Tuning a minibinder against ClpS

The target was the bacterial ATP-dependent Clp protease adapter protein ClpS.

Target sequence: MSWKAPDGDTELLSREREQVEEPPEYKVLLHNDDYTTMDFVVEILRDVFHKSTEEATRIMLNVHHQGVGVCGIYTAEIAETKVATVHDRARKAGFPLMASMEQV

Starting binder sequence: SNMSAEEWEERDRFLDEFAKFYVELSERLKREPTEENREAFEEMLAEFDEEYEERFGKRKKWR

Modelled complex:
């Protein structure tokens, strides 16, 4: 008895799942604005992104000076949740803070 | 807009130092909200912001 099955380039081409062994990762970005306070950004980075106070402060200062900065890298579902959570918390606090995500 | 690896390392070291002073002085001010502590915090912010702009901001203007 043989384990050989009919092979074809068509089946290999139709199985593009072999090219994605790990889920794609997304970086979550924060964007600077003129109204959100530095302390609020630090709190977001601590509470939503689980950064230490020191690391949250460093990321906040980077965003303040560069206009945009990376908060972390996550799978798509987690990154989407973090972006939504940032927007919800910022709006409730009265700030226009924006987050986004882009594939790594 | 692209920086060399060496320039990125220098910028990162500067931001690390800035963050240490930010945390120390902001916590001191929260614990003891005196005029002296507020002035120290604001002076630290202004000094680090100015130095950042000078060292890492826009391209040099003279060349």

Every structure and every change in binding described here came from prediction, not measurement.

The first candidate was K30M, at a lysine in the binder's first helix that only grazed the target's Asp39. For binding, the swap was predicted to be strongly detrimental. No reliable bound arrangement emerged. Losing a positive charge near Asp39 may have mattered, though so faint a contact hardly explains so large an effect.

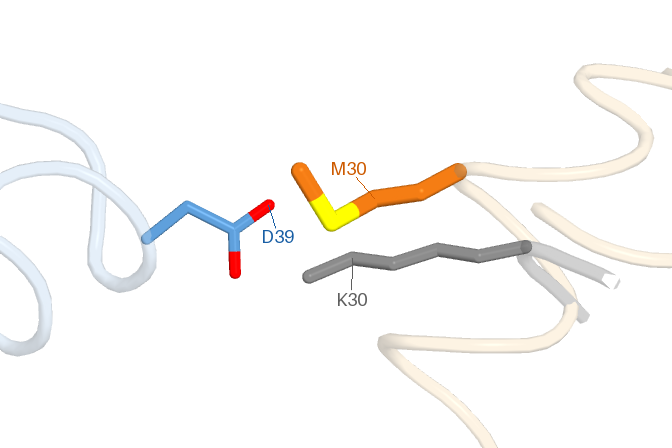
K30M beside the target's Asp39, with the old side chain in gray, the new one in orange and the target in blue. Each close-up shows one of several predicted models, with close polar atoms joined by dashes; the text goes by what most predictions agree on, which may be fewer bonds.

The binder was next changed by V23I, at a first-helix valine resting on the target's Thr53 and Thr57. What followed was a predicted gain in binding, and this candidate became the reference, the design to build on and compare against. Ile23 kept both threonines and also reached the target's Glu54, probably because its extra carbon filled the space better. Elsewhere, binder Leu45 met target Met38 and binder Asp49 gained a hydrogen bond to target His64, while binder Ala19 left target Arg58.

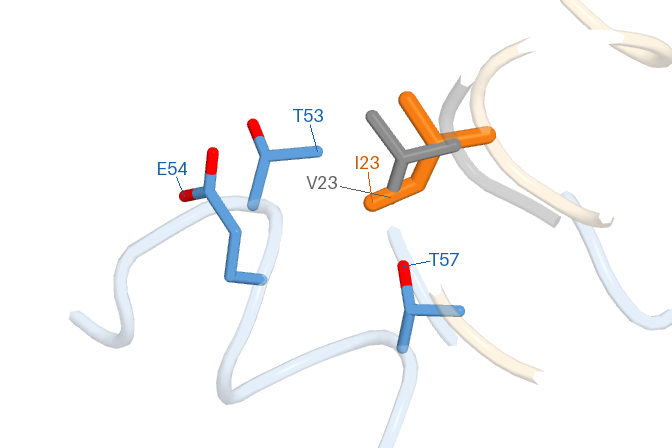
V23I with the target's Thr53, Glu54 and Thr57.

I23Q replaced that isoleucine, which lay against the target's Thr53, Glu54 and Thr57. With glutamine in place, the binder was expected to hold ClpS far more loosely. It could not be placed with confidence. A flexible, polar amide is probably a poor substitute for a branched hydrocarbon against threonine methyl groups.

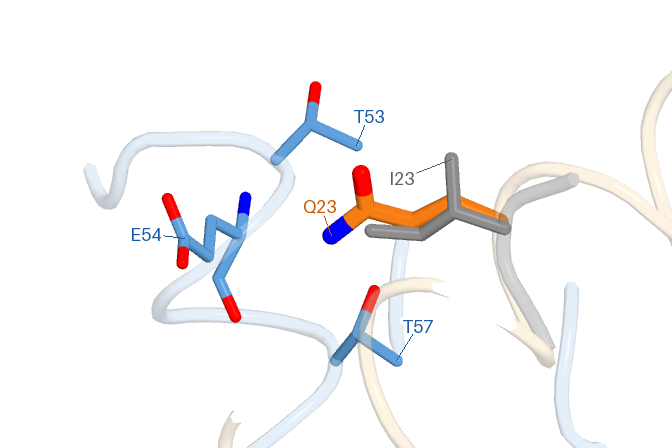
I23Q with the target's Thr53, Glu54 and Thr57.

S1N+R11F+D16A altered three binder residues. Ser1 had no lasting contact, Arg11 hydrogen-bonded to target Asn62 while sitting near the like-charged target Arg58, and Asp16 formed a salt bridge with Arg58. Computationally, this candidate bound much less favorably than the reference, and it gave no dependable complex. Removing two polar links is a plausible cause, but the swaps cannot be judged separately.

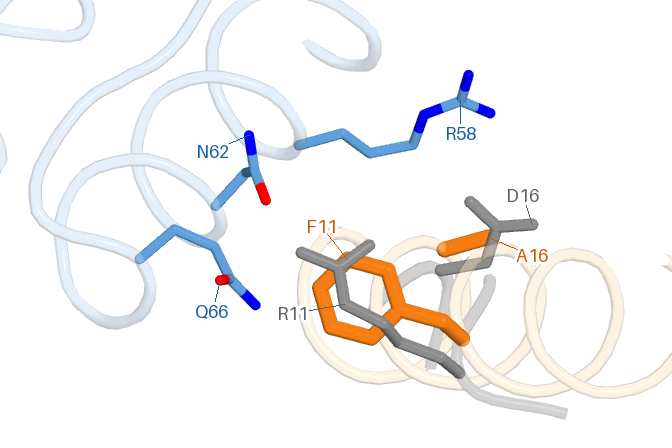
R11F+D16A with the target's Arg58, Asn62 and Gln66.

A19V+Y22T changed the middle of the first helix. Ala19 touched the target's Thr57, while Tyr22 lay against the target's Met38, Thr57 and Met60 and hydrogen-bonded to its Asp39. With this pair, the modelled association deteriorated sharply. Val19 reached target Glu54, Thr57 and Arg58, but Thr22 kept only Thr57. The binder shifted, its Phe18 leaving target Leu61 and His65 as its Phe41 and Phe48 found new contacts. Threonine probably could not span the tyrosine's patch, though the bulkier valine may have contributed.

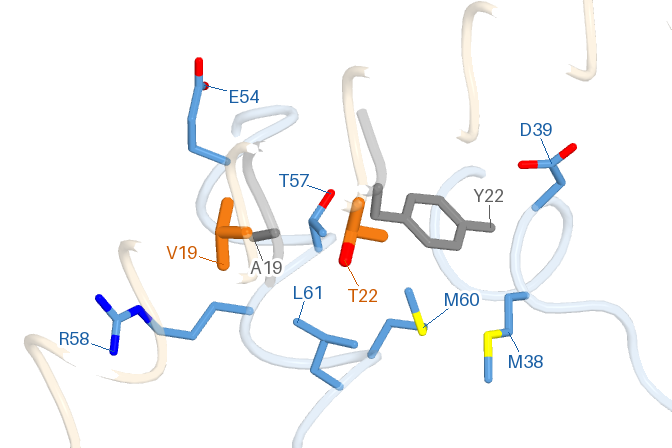
A19V+Y22T with target residues including Met38, Asp39, Thr57 and Met60.

In R11Y+F18W, the outgoing arginine hydrogen-bonded to the target's Asn62 close to its Arg58, and the phenylalanine rested on its Leu61 and His65. The pair was predicted to be beneficial and joined Ile23 in the reference. Tyr11 lay against Asn62 and hydrogen-bonded to both it and target Gln66. Trp18 only brushed Leu61, but the binder's Leu15 and Phe48 picked up that residue, with Phe48 also meeting His65. Relief of charge repulsion and the repacking could each have helped.

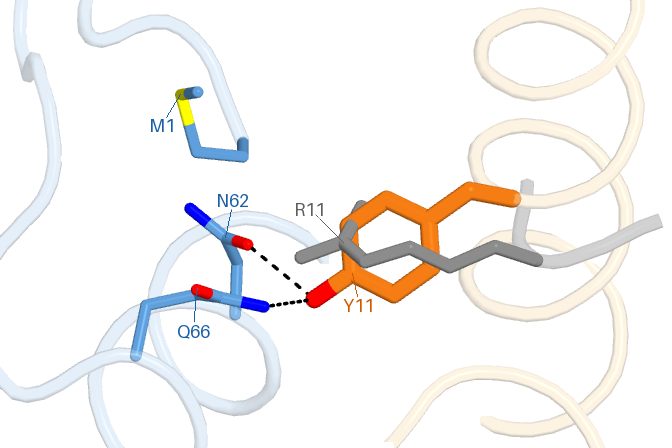
R11Y with the target's Met1, Asn62 and Gln66.

The binder was then changed by S1L+I23Y+F48V. Ser1 had no regular partner, Ile23 covered target Thr53, Glu54 and Thr57, and Phe48, in the second helix, covered target Leu61, His64 and His65. The computed result was severe impairment. Leu1 stayed free, Tyr23 kept only Thr53, and Val48 scarcely reached His65 in a shifted complex. One side chain may have been too large and the other too small.

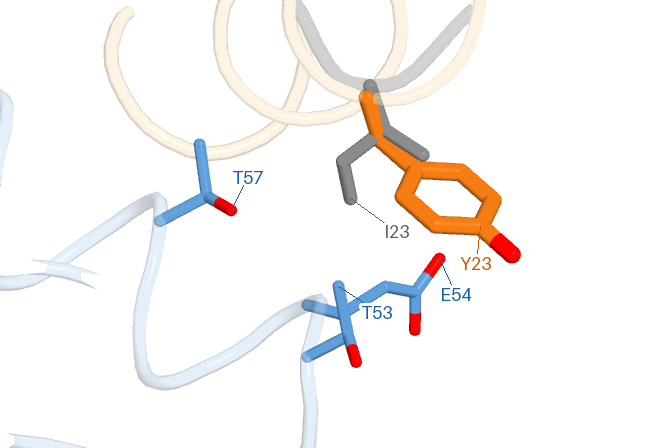
I23Y with the target's Thr53, Glu54 and Thr57.

K60A shortened a lysine in the binder's tail that had no persistent contact with ClpS. With alanine there, the binder was predicted to bind about as before, and the reference kept its lysine. Ala60 just skimmed the target's Gln66, suggesting that this side chain contributed little.

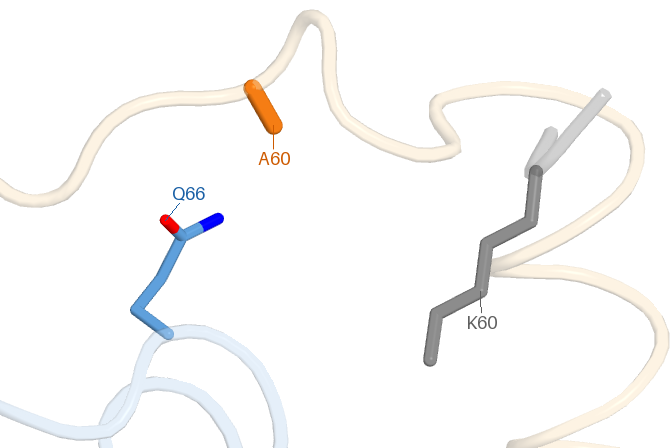
K60A near the target's Gln66, with the old binder overlaid on the new pose.

D12T+D49L removed two binder carboxylates. Asp12 formed a salt bridge with target Arg58, and Asp49, in the second helix, hydrogen-bonded to target His64 and His65. In the calculations, the candidate compared very unfavorably with the reference. Its position on ClpS was left uncertain. Leucine's side chain cannot make hydrogen bonds and threonine carries no charge, so either loss could have been responsible.

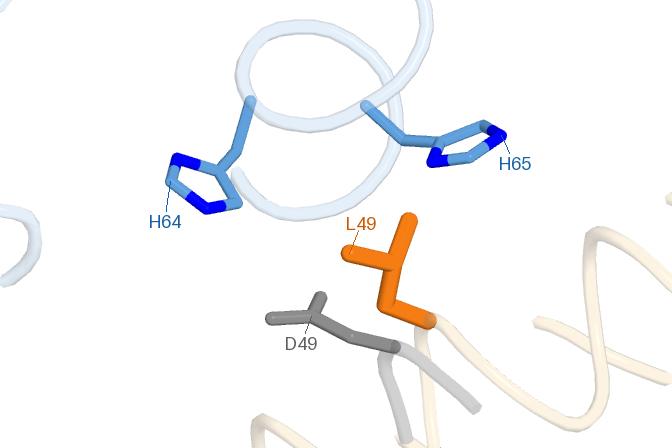
D49L with the target's His64 and His65.

Y11R+I23V restored two starting residues, where Tyr11 had bonded to target Asn62 and Gln66 and Ile23 had touched target Thr53, Glu54 and Thr57. With both swaps, the predicted association weakened greatly. Arg11 held only Asn62, Val23 fell short of Glu54, and binder Leu15 came away from target Leu61 and Asn62. The binder still carried Trp18, which suggests that tryptophan alone could not sustain the earlier gains.

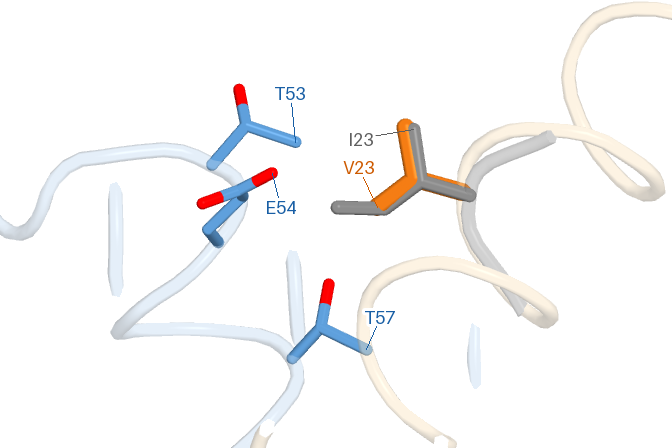
I23V with the target's Thr53, Glu54 and Thr57.

E17I+F21R+F56W replaced two residues in the first helix and one in the second, none in regular contact with ClpS. For binding, the trio was computed to be beneficial, and it was carried into the reference. The new side chains made no lasting contact either. However, the binder's Lys61 and Trp62 settled against target Gln66, with Trp62 adding a backbone hydrogen bond, while its Tyr11 lost the bond to Gln66 and its Leu15 left target Leu61. The effect was presumably indirect, perhaps through the position of the tail, and no single swap can be credited.

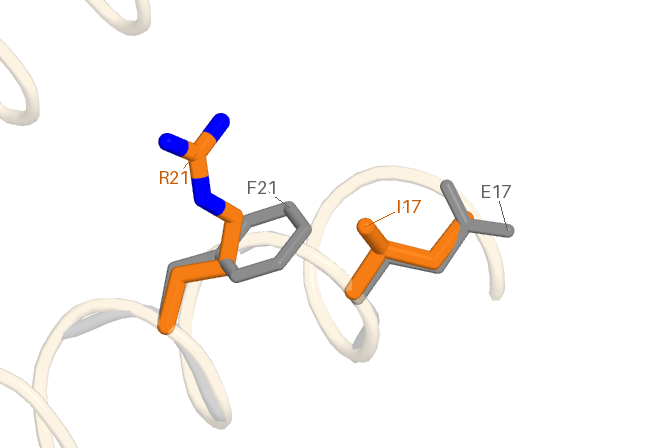
E17I+F21R, with no target residue near enough to be drawn.

Next came D12K+L15A+R63H. Asp12 now only grazed target Arg58, Leu15 leaned on target Arg58 and Asn62, and the terminal Arg63 touched target Val68 and formed a salt bridge with target Glu102. What followed was a large predicted loss of binding, with no convincing complex. A positive charge near Arg58, a smaller hydrophobic side chain and a weakened charge pair at the tail were all possible causes.

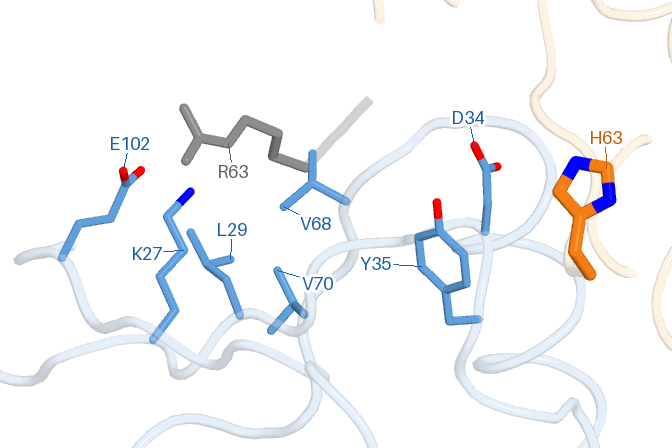
R63H, overlaid on the earlier design's pose, with target residues including Val68 and Glu102.

A19I+D49P involved both helices, where Ala19 sat against target Thr57 and Arg58 and Asp49 bonded to target His64 and His65. Once these swaps were made, the binder was expected to bind much more loosely. No trustworthy placement was found. Isoleucine may have crowded a close approach, while proline removes the carboxylate and tends to disrupt helices.

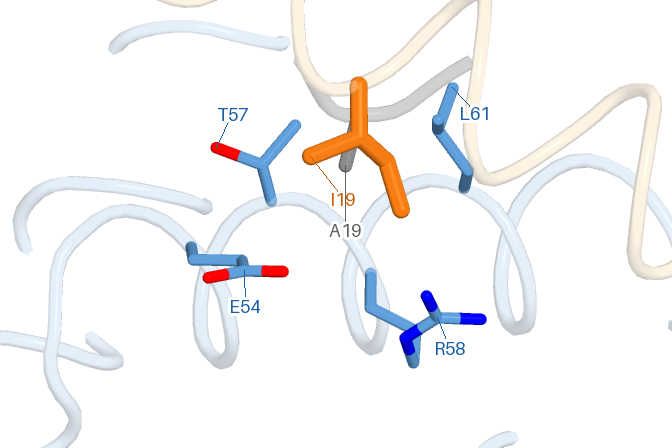
A19I with the target's Glu54, Thr57, Arg58 and Leu61.

Y11L exchanged only the tyrosine that lay against the target's Asn62 and hydrogen-bonded to it. Computationally, this candidate bound far less favorably than the reference. Leu11 hardly reached Asn62, the binder shifted, and target Gln66 lost its contact with binder Lys61 and its backbone hydrogen bond with binder Trp62. Hydrophobicity alone seems insufficient here, with tyrosine's reach and hydroxyl better suited to the target's amides.

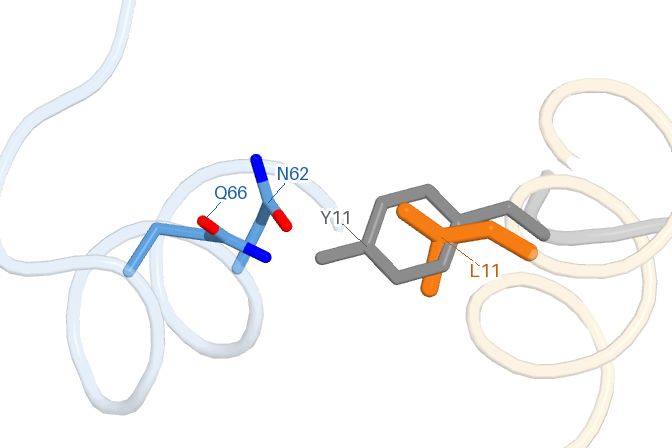
Y11L with the target's Asn62 and Gln66.

I23V+L45Q trimmed the isoleucine on target Thr53, Glu54 and Thr57 and replaced the second-helix leucine on target Met38. With these swaps, the modelled association deteriorated badly, and no clear binding mode remained. Valine had already fared worse than isoleucine at position 23, so the added cost of a polar glutamine beside methionine is unknown.

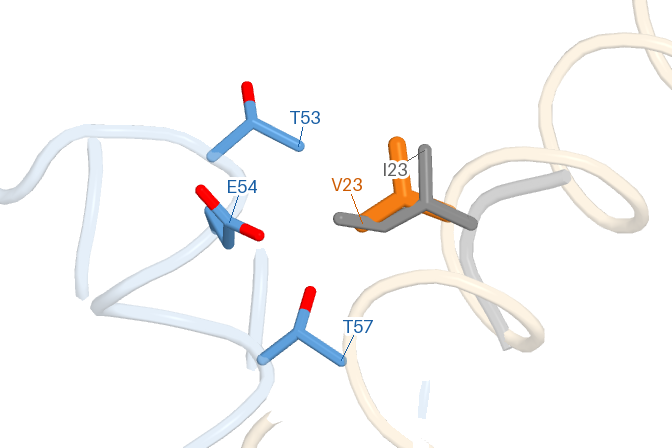
I23V beside the target's Thr53, Glu54 and Thr57.

L15Y+I23S changed the leucine against target Arg58 and Asn62 along with the isoleucine against target Thr53, Glu54 and Thr57. The combination was predicted to be highly detrimental. The complex was too uncertain to read contacts from. Serine probably offered too little nonpolar surface, and tyrosine may have been too bulky for the leucine's place.

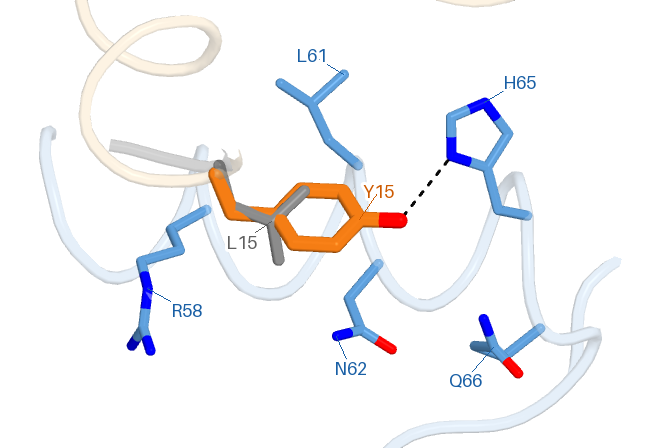
L15Y with the target's Arg58, Leu61, Asn62, His65 and Gln66.

The binder was changed by K20N, at a first-helix lysine that lay along the target's Glu54 and formed a salt bridge with it. The prediction showed essentially no net effect on binding, and the reference stood. Asn20 only brushed Glu54, and the binder's Lys61 contact and Trp62 backbone bond with target Gln66 disappeared. Exposed salt bridges often add little, but the contacts do not fully explain this tolerance.

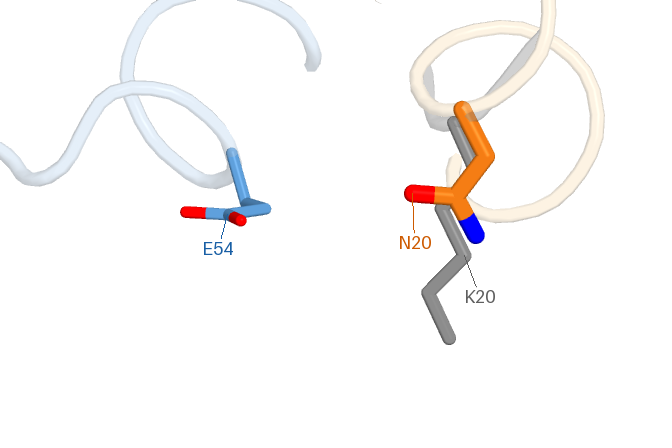
K20N with the target's Glu54.

The best design overall carried R11Y+E17I+F18W+F21R+V23I+F56W. It was predicted to bind far better than the starting binder, with a confidently modelled interface.

Final binder sequence: SNMSAEEWEEYDRFLDIWAKRYIELSERLKREPTEENREAFEEMLAEFDEEYEERWGKRKKWR

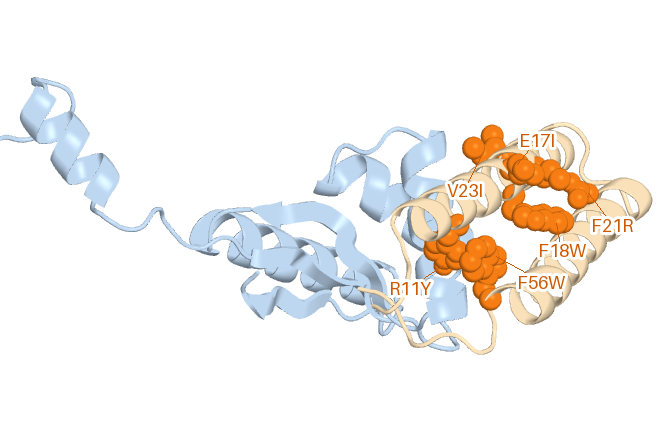
The whole final complex, with ClpS in pale blue, the binder in pale orange and side chains that differ from the start as orange spheres.

Against ClpS, the predictions most directly favor isoleucine at binder position 23, covering target Thr53, Glu54 and Thr57, and tyrosine at position 11, hydrogen-bonding to target Asn62. They also favor lysine over methionine at position 30. Evidence for the rest comes from contacts and combined swaps. In the first helix, it points to an aliphatic Leu15 and an acidic Asp16 by target Arg58, a small Ala19, and an aromatic Tyr22 spanning target Met38, Asp39, Thr57 and Met60. In the second, it points to hydrophobic Leu45 and Phe48 on target Met38 and Leu61 respectively, and Asp49 bonding to target His64 and His65. The binder's Tyr52, Lys61 and Trp62 meet target Gln66, and its Arg63 pairs with target Glu102.

The predictions argue against a shorter or polar side chain at binder position 23 and against leucine at position 11. More tentatively, they disfavor enlarging Ala19, shrinking Tyr22 or Phe48, giving up Asp49, and placing positive charge near the target's Arg58.